Supplementary Note: Sequential substitutions in a nanobody against a PPC domain-containing protein

The target surface covered by this binder is a mixed one. Strands supply most of it, with helix and loop residues at its margins, and greasy and aromatic side chains lie among many charged ones, both acidic and basic. The target is a PPC domain-containing protein from the Parcubacteria group, and the chain shown may be one domain of it. The binder is a nanobody, a single antibody domain that reaches its target mainly through three loops, CDR1 to CDR3. No binding was measured at any point: the structures and the effects described below were all computed by models.

Target sequence: MQVIASHGNQFVFNLARGEELFETLLSWCKENNIAGATLTGLGAADELELAYYHLPTQTYERHQINEEVEILSLNGNLGTLKGEKMLHIHGVFGKRDLSTFGGHLFRLRVSGACEIHLTVLPAPLNRSFDEKTGLNLLCRM

Starting nanobody sequence: QVQLVETGGGLVQPGGSLRLSCTASGFTFSVFDMTWYRQAPGKQRELVAVINNRGTATNYTDSVRGRFTISRDNTKNMVYLQMNSLKPEDTAVYYCNVPWINSWGQGTQVTVSS

Co-folded model of the target and the binder:
């Protein structure tokens, strides 16, 4: 991963072919002591793990996609749960026939490139477990 | 430091059983979902099983459903994978994982001889 530009709290990254989004970005955020951030992104991928959260069962229905796709939109944030940094990302993707699909993102391997814009926040985004939903929600400390 | 250590792999005959264990340390285990993945030689890692932080909800990939059971013990910081009716296709290195923080163990080899 390259830092293409940085200014104040703004960073632009380029992830190269074969890099995994979560591994690469979390590693950088830990190394640079990033407490909280928002992100957007676009590019191309050839391996994904997406999910739908089924609220009645409180489970993620996870799907592996092993084909070349356009990354049309990534939206997410970096938060903290019990002292551990975590990325929460949803994505929209395009197939060769230009149909679209999307969901909660667990894994993404870069095929062509992946361009990430990260905005660092002055304070951490804290999360805690919510029994009603079974999710680790953003919360006030 | 987050650490995950898998044990319980080995050589087994088709139709046999194994129980894998994952020992977790260095983080608050009870608030994170846990996942088993596997990787066969020359293949990409694939999802095997998931369990939520409370151990009340599980899901499996189709090829193992009905044969494998994921469980956890939050008092011991352990995740388990009970593997029954093993097939040669189940031969792989098995990893436990915390997807949300992208933490992986070193893996344990499972070999089902045909």
């Amino acid at each position: 991963m390259q830092v293409i530009a940085s200014h104040g709290n703004q960073f632009v990254f380029n992830l190269a072919r074969g890099e995994e989004l979560f591994e690469t970005l979390l590693s950088w955020c830990k190394e640079n002591n990033i407490a909280g951030a928002t992100l957007t992104g676009l590019g191309a991928a050839d391996e994904l793990e997406l999910a739908y959260y089924h609220l009645p069962t409180q489970t993620y229905e996870r799907h592996q996609i092993n084909e070349e796709v356009e990354i049309l939109s990534l939206n997410g944030n970096l938060g903290t749960l019990k002292g551990e940094k975590m990325l929460h990302i949803h994505g929209v993707f395009g197939k060769r026939d230009l149909s679209t699909f999307g969901g909660h993102l667990f894994r993404l391997r870069v095929s062509g490139a992946c361009e990430i814009h990260l905005t660092v926040l002055p304070a951490p985004l804290n999360r805690s477990f919510d029994e009603k939903t079974g999710l680790n929600l953003l919360c006030r400390m | 430091q987050v650490q995950l250590v898998e044990t319980g792999g080995g050589l087994v005959q088709p139709g046999g059983s194994l129980r894998l264990s994952c020992t977790a340390s260095g983080f608050t285990f009870s608030v994170f979902d846990m996942t088993w993945y596997r990787q066969a030689p020359g293949k990409q890692r694939e999802l095997v099983a998931v369990i939520n932080n409370r151990g009340t909800a599980t899901n499996y990939t189709d090829s193992v459903r009905g044969r494998f059971t994921i469980s956890r013990d939050n008092t011991k910081n352990m995740v388990y994978l009970q593997m029954n009716s093993l097939k040669p296709e189940d031969t792989a290195v098995y990893y436990c994982n915390v997807p949300w923080i992208n933490s992986w163990g070193q893996g344990t080899q499972v070999t089902v001889s045909s």

Residues are numbered sequentially along each chain, not by an antibody scheme. In the starting model, CDR1 residues T28, V31 and F32 lay over the target's L81, K82 and E84. CDR2 residues N53 and R54 met target F129, and CDR3 placed W100 among Y60, M86, H88, H104 and F106, with N102 beside F22 and E23. Each mutant was compared with the reference, meaning the best design up to that point, and replaced it only if it was predicted to be better.

(1) The first mutant carried the CDR3 substitution N102→K. Its predicted effect was strongly negative, and the starting design remained the reference. N102 had rested against F22 and E23 on a target helix, whereas K102 could not be placed with confidence. Lysine might have been drawn to acidic E23, but its charge probably suited the neighboring aromatic F22 poorly.

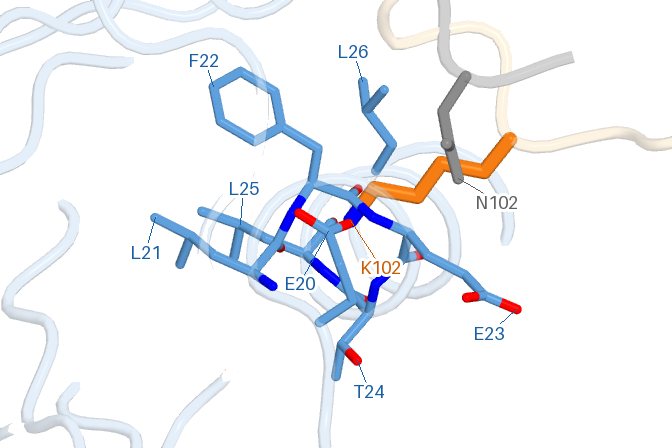
N102→K beside target residues E20 to L26, with the old side chain in gray, the new one in orange and the target in blue; the mutant is laid onto the earlier pose. Throughout, dashed lines are the polar contacts of just the one model drawn; the text follows the consensus of the predictions, so the two can differ.

(2) In CDR2, R54→K was tested next. The mutant underperformed the reference in silico by a wide margin, so R54 was kept. The arginine had hydrogen-bonded to target Q58 and lain against F129; no reliable placement was obtained for the lysine. Since both side chains are positively charged, charge alone seems not to be what this site needs. Arginine's larger, flat head group may matter.

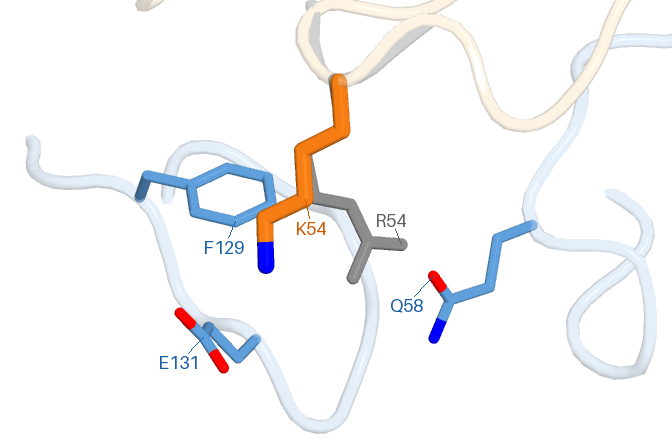
R54→K near target residues Q58, F129 and E131, with the mutant laid onto the earlier pose.

(3) The substitution T28→P fell in CDR1. It had a negative predicted effect, and the reference did not change. T28 had contacted K82, in a loop of the target, and the model gave no dependable position for P28. Proline removes the threonine's hydroxyl and stiffens the chain, either of which could have disturbed this edge of the interface.

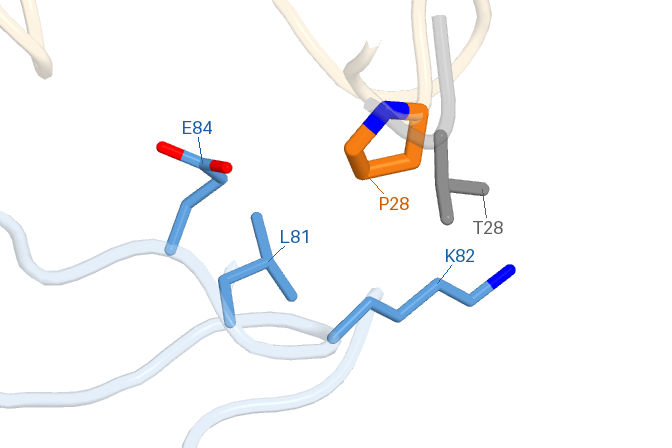
T28→P near target residues L81, K82 and E84.

(4) T58→D, in CDR2, was predicted to be neutral: this mutant neither outperformed nor underperformed the reference, which was retained. T58 had only grazed target T59, while D58 made fuller contact with it. Nearby, the binder's N59 gained hydrogen bonds to the backbone of Y60 and R62 and lay against R62. In exchange, T35 lost its hydrogen bond to R62, A57 its contact with T59, and I101 its contact with M86. The gains and losses may simply have offset each other.

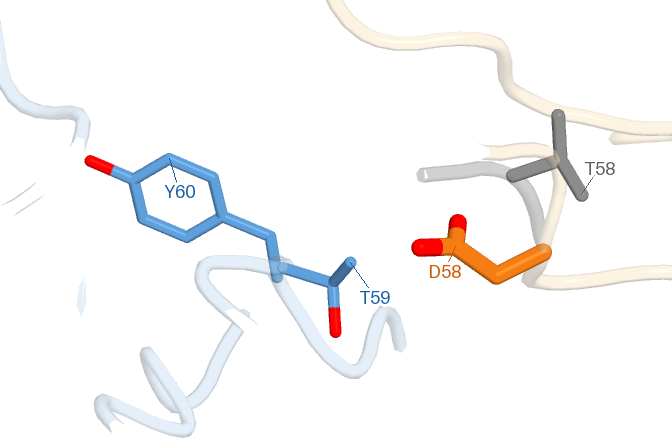
T58→D near target residues T59 and Y60.

(5) Also in CDR2, N52→K was introduced. In silico the mutant underperformed, and N52 stayed in the reference. The asparagine had touched target Q58 only lightly, and the lysine replacing it could not be positioned confidently. A longer, charged side chain was probably harder to accommodate here than a short, neutral one.

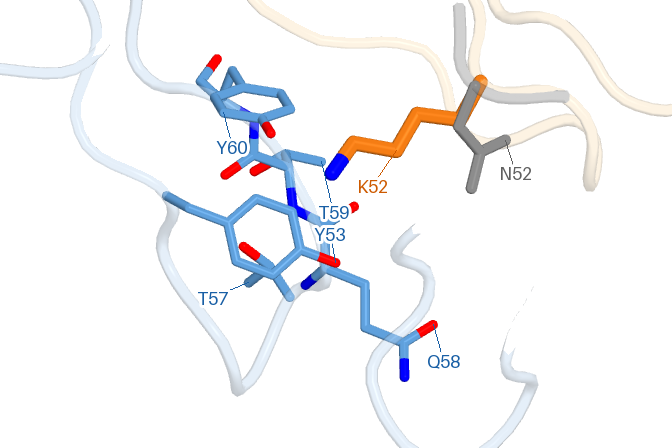
N52→K near target residues Y53 and T57 to Y60, with the mutant laid onto the earlier pose.

(6) Two substitutions were combined in the next mutant, T35→E in CDR1 and N53→S in CDR2. Together their predicted effect was negative, and neither was carried forward. T35 had hydrogen-bonded to target R62, and N53 had sat against F129; neither replacement had a trustworthy position. Glutamate could in principle attract R62, but acidic E49 is close by and may have repelled it. The pair does not show how much each substitution contributed.

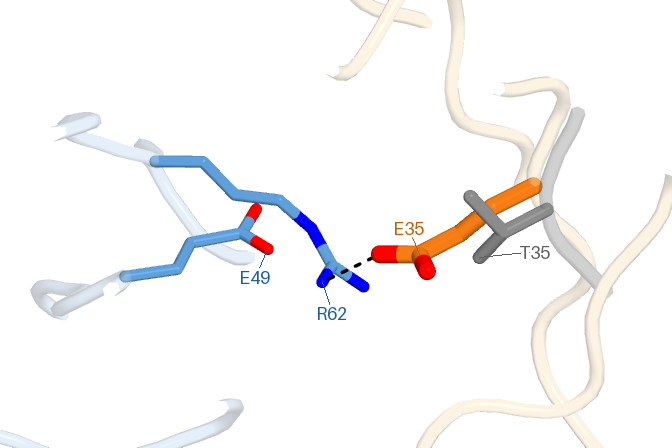
T35→E near target residues E49 and R62.

(7) At CDR3 position 102, the substitution was N102→Y. This mutant strongly outperformed the reference in silico and became the new reference. Y102 kept the contacts with F22 and E23 and added E20, while W100 gave up its contact with H88. The likeliest reason is that tyrosine offers a broad aromatic face to F22, covering more of the helix than asparagine could.

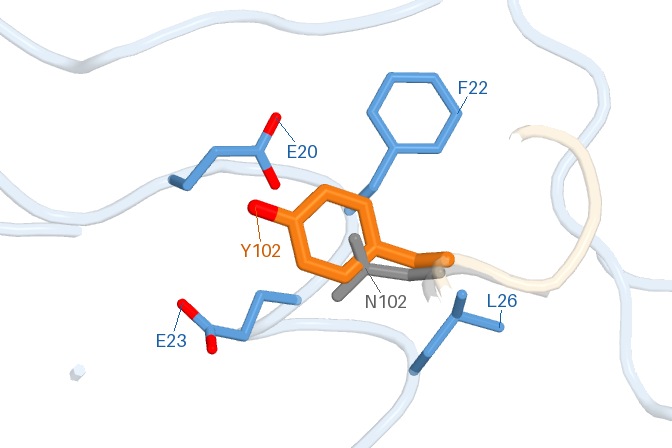
N102→Y near target residues E20, F22, E23 and L26.

(8) The following mutant paired N53→L in CDR2 with Y102→M in CDR3. The predicted effect was negative, so N53 and Y102 were both retained. L53 still met F129. M102 held on to F22 and E23 and reached R107, but no longer touched E20. Elsewhere, R54 formed a salt bridge with E131 and W104 a hydrogen bond with E23. These contacts do not account for the decline. Loss of the aromatic ring at position 102 is one possibility, though the two substitutions were not separated.

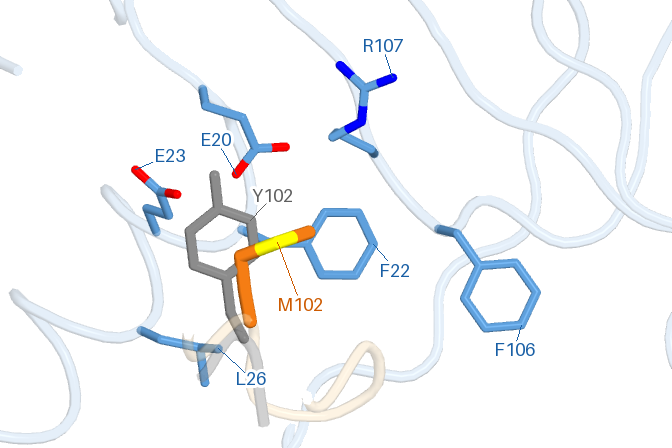
Y102→M near target residues E20, F22, E23, L26, F106 and R107.

(9) V31→Q in CDR1 was then combined with N59→W in CDR2. The mutant fell far below the reference in the predictions, and both original residues stayed. V31 had covered L81 and K82, and N59 had lightly touched Y60 and E61; neither new side chain could be placed with confidence. Exchanging a greasy valine for a polar glutamine beside L81 is a plausible cause, but the bulky tryptophan may be equally to blame.

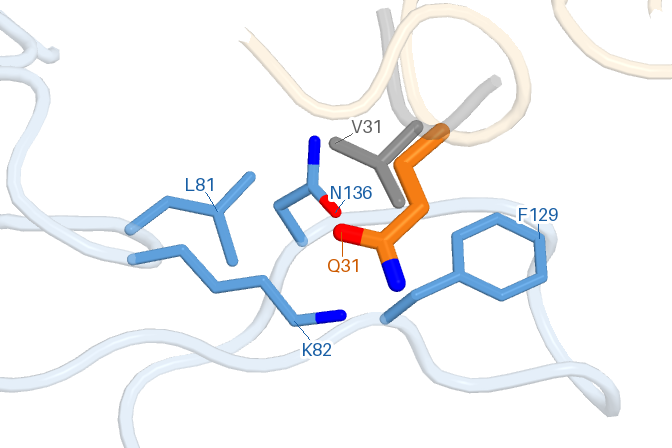
V31→Q near target residues L81, K82, F129 and N136.

(10) W100→E replaced the large aromatic residue of CDR3 with an acid. Its predicted effect was positive, and the mutant became the new reference. W100 had touched Y60, M86, H104 and F106. E100 kept only M86 but hydrogen-bonded to N136, and Y102 gained contact with R107. A polar partner for the new side chain may have helped, yet the tally of contacts alone would not have foretold a gain.

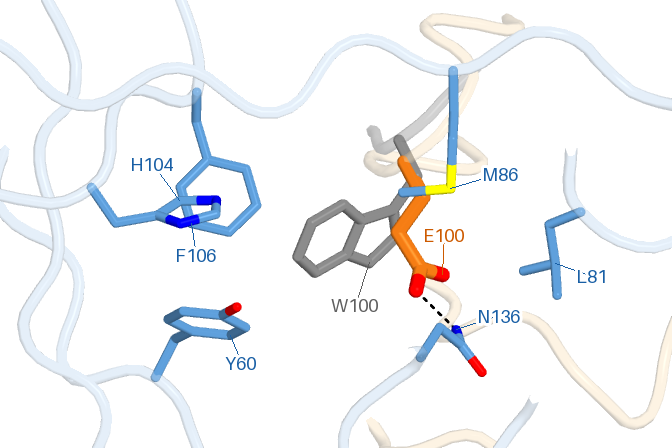
W100→E near target residues Y60, L81, M86, H104, F106 and N136.

(11) CDR1 received two substitutions at once, V31→D and D33→W. In silico the double mutant underperformed greatly, leaving the reference as it was. V31 had lain over L81 and K82, with its backbone hydrogen-bonded to N136, and D33 had only brushed Y60. Neither replacement was modelled in a dependable position. Aspartate might have been expected to pair with K82, but its charge is poorly matched to L81. Here too, the share of each substitution is unknown.

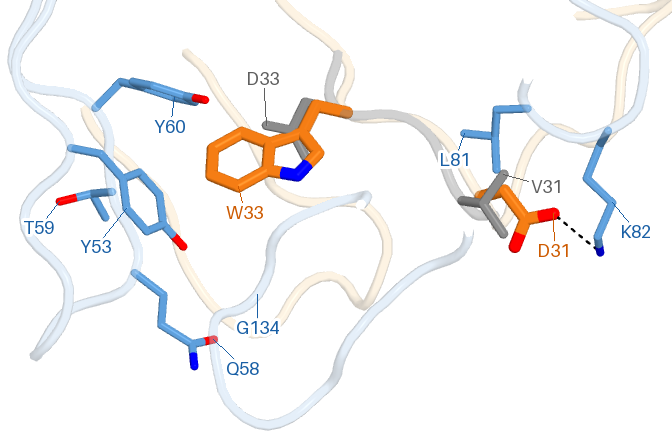
V31→D and D33→W near target residues Y53, Q58, T59, Y60, L81, K82 and G134.

(12) N53→F placed an aromatic side chain in CDR2. The predicted effect was negative, and N53 was kept. F53 still met F129, an aromatic pairing that might have looked favorable. E100 exchanged its hydrogen bond to N136 for one between its backbone and that of L87, while Y102 lost R107 and gained a hydrogen bond to E23. Nothing in these contacts clearly explains the result.

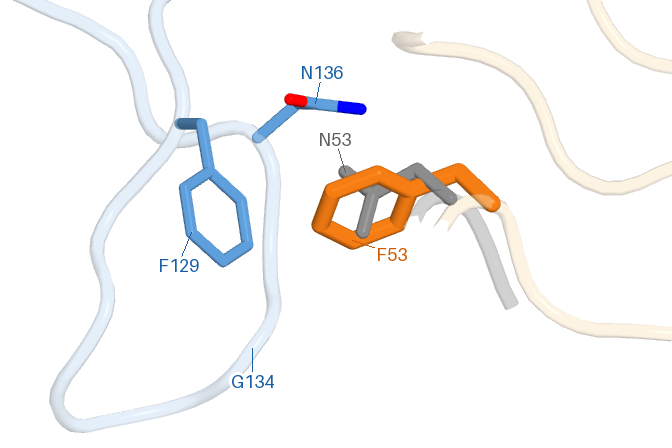
N53→F near target residues F129, G134 and N136.

(13) Another CDR2 pair, V50→Y with A57→G, followed. This mutant outperformed the reference in silico and replaced it. V50 had touched only R62, whereas Y50 reached T59, Y60 and R62; G57 kept no more than a light touch on T59, where A57 had made fuller contact. N52 gained a hydrogen bond to the backbone of Q58, E100 a contact with F106, and Y102 a hydrogen bond to E23. The contacts of E100 with N136 and of Y102 with R107 were lost. The wider reach of tyrosine probably helped, but the glycine was never tested apart from it.

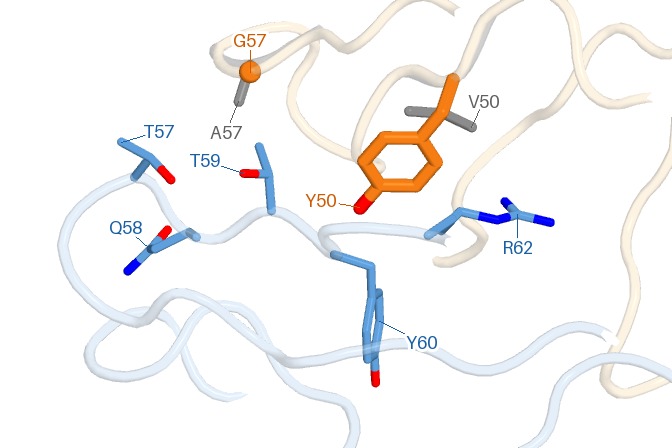
V50→Y and A57→G near target residues T57 to Y60 and R62.

(14) At the tip of CDR2, N53→D was joined by R54→P. The predicted effect was negative, and the reference stood. D53 remained against F129, but P54 made no lasting contact with the target, where R54 had covered F129. The loss of that long side chain is the simplest explanation, although D53 may have contributed.

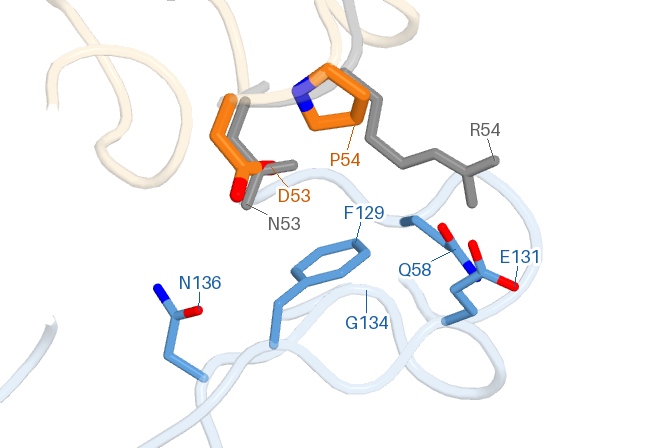
N53→D and R54→P near target residues Q58, F129, E131, G134 and N136.

(15) R54→P was next combined with I101→V in CDR3. This mutant also underperformed in silico, and neither substitution was kept. P54 again lacked a lasting contact. V101 lost the hold of I101 on M86 and only skimmed L26, K30, E84 and K85, while T35 no longer lay against R62, nor W104 against R107. Both new side chains are smaller than the old ones, which may have thinned the interface.

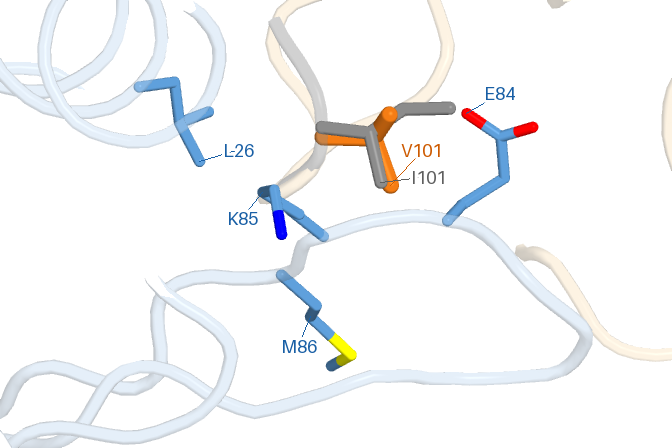
I101→V near target residues L26, E84, K85 and M86.

The overall best design was therefore the mutant from paragraph 13, which carries V50→Y, A57→G, W100→E and N102→Y. It was predicted to be far better than the starting nanobody, and its interface was modelled with confidence.

Final nanobody sequence: QVQLVETGGGLVQPGGSLRLSCTASGFTFSVFDMTWYRQAPGKQRELVAYINNRGTGTNYTDSVRGRFTISRDNTKNMVYLQMNSLKPEDTAVYYCNVPEIYSWGQGTQVTVSS

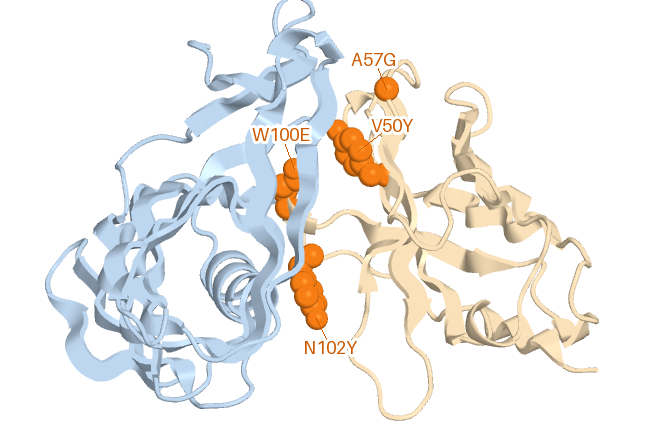
The whole final complex, with the target in pale blue, the binder in pale orange and the side chains that differ from the start as orange spheres.

For this target, the predictions favor an aromatic side chain at binder position 102, against F22 and E23: tyrosine surpassed asparagine, lysine did badly, and methionine lost in a paired test. At position 100, beside M86, they favor glutamate over tryptophan. Tyrosine at 50, spanning T59, Y60 and R62, was favorable together with glycine at 57. Arginine at 54 deserves to be kept, since lysine failed alone and proline failed in two pairs. Asparagine at 53, facing F129, is also best left: phenylalanine failed alone, and serine, leucine and aspartate failed in pairs. Valine at 31 suits greasy L81, and polar replacements there did poorly, though always with a second change. Lysine is best avoided at 52, 54 and 102, as is proline at 28. Position 58 appears tolerant, at least of aspartate. All of this remains a set of predictions until binding is measured.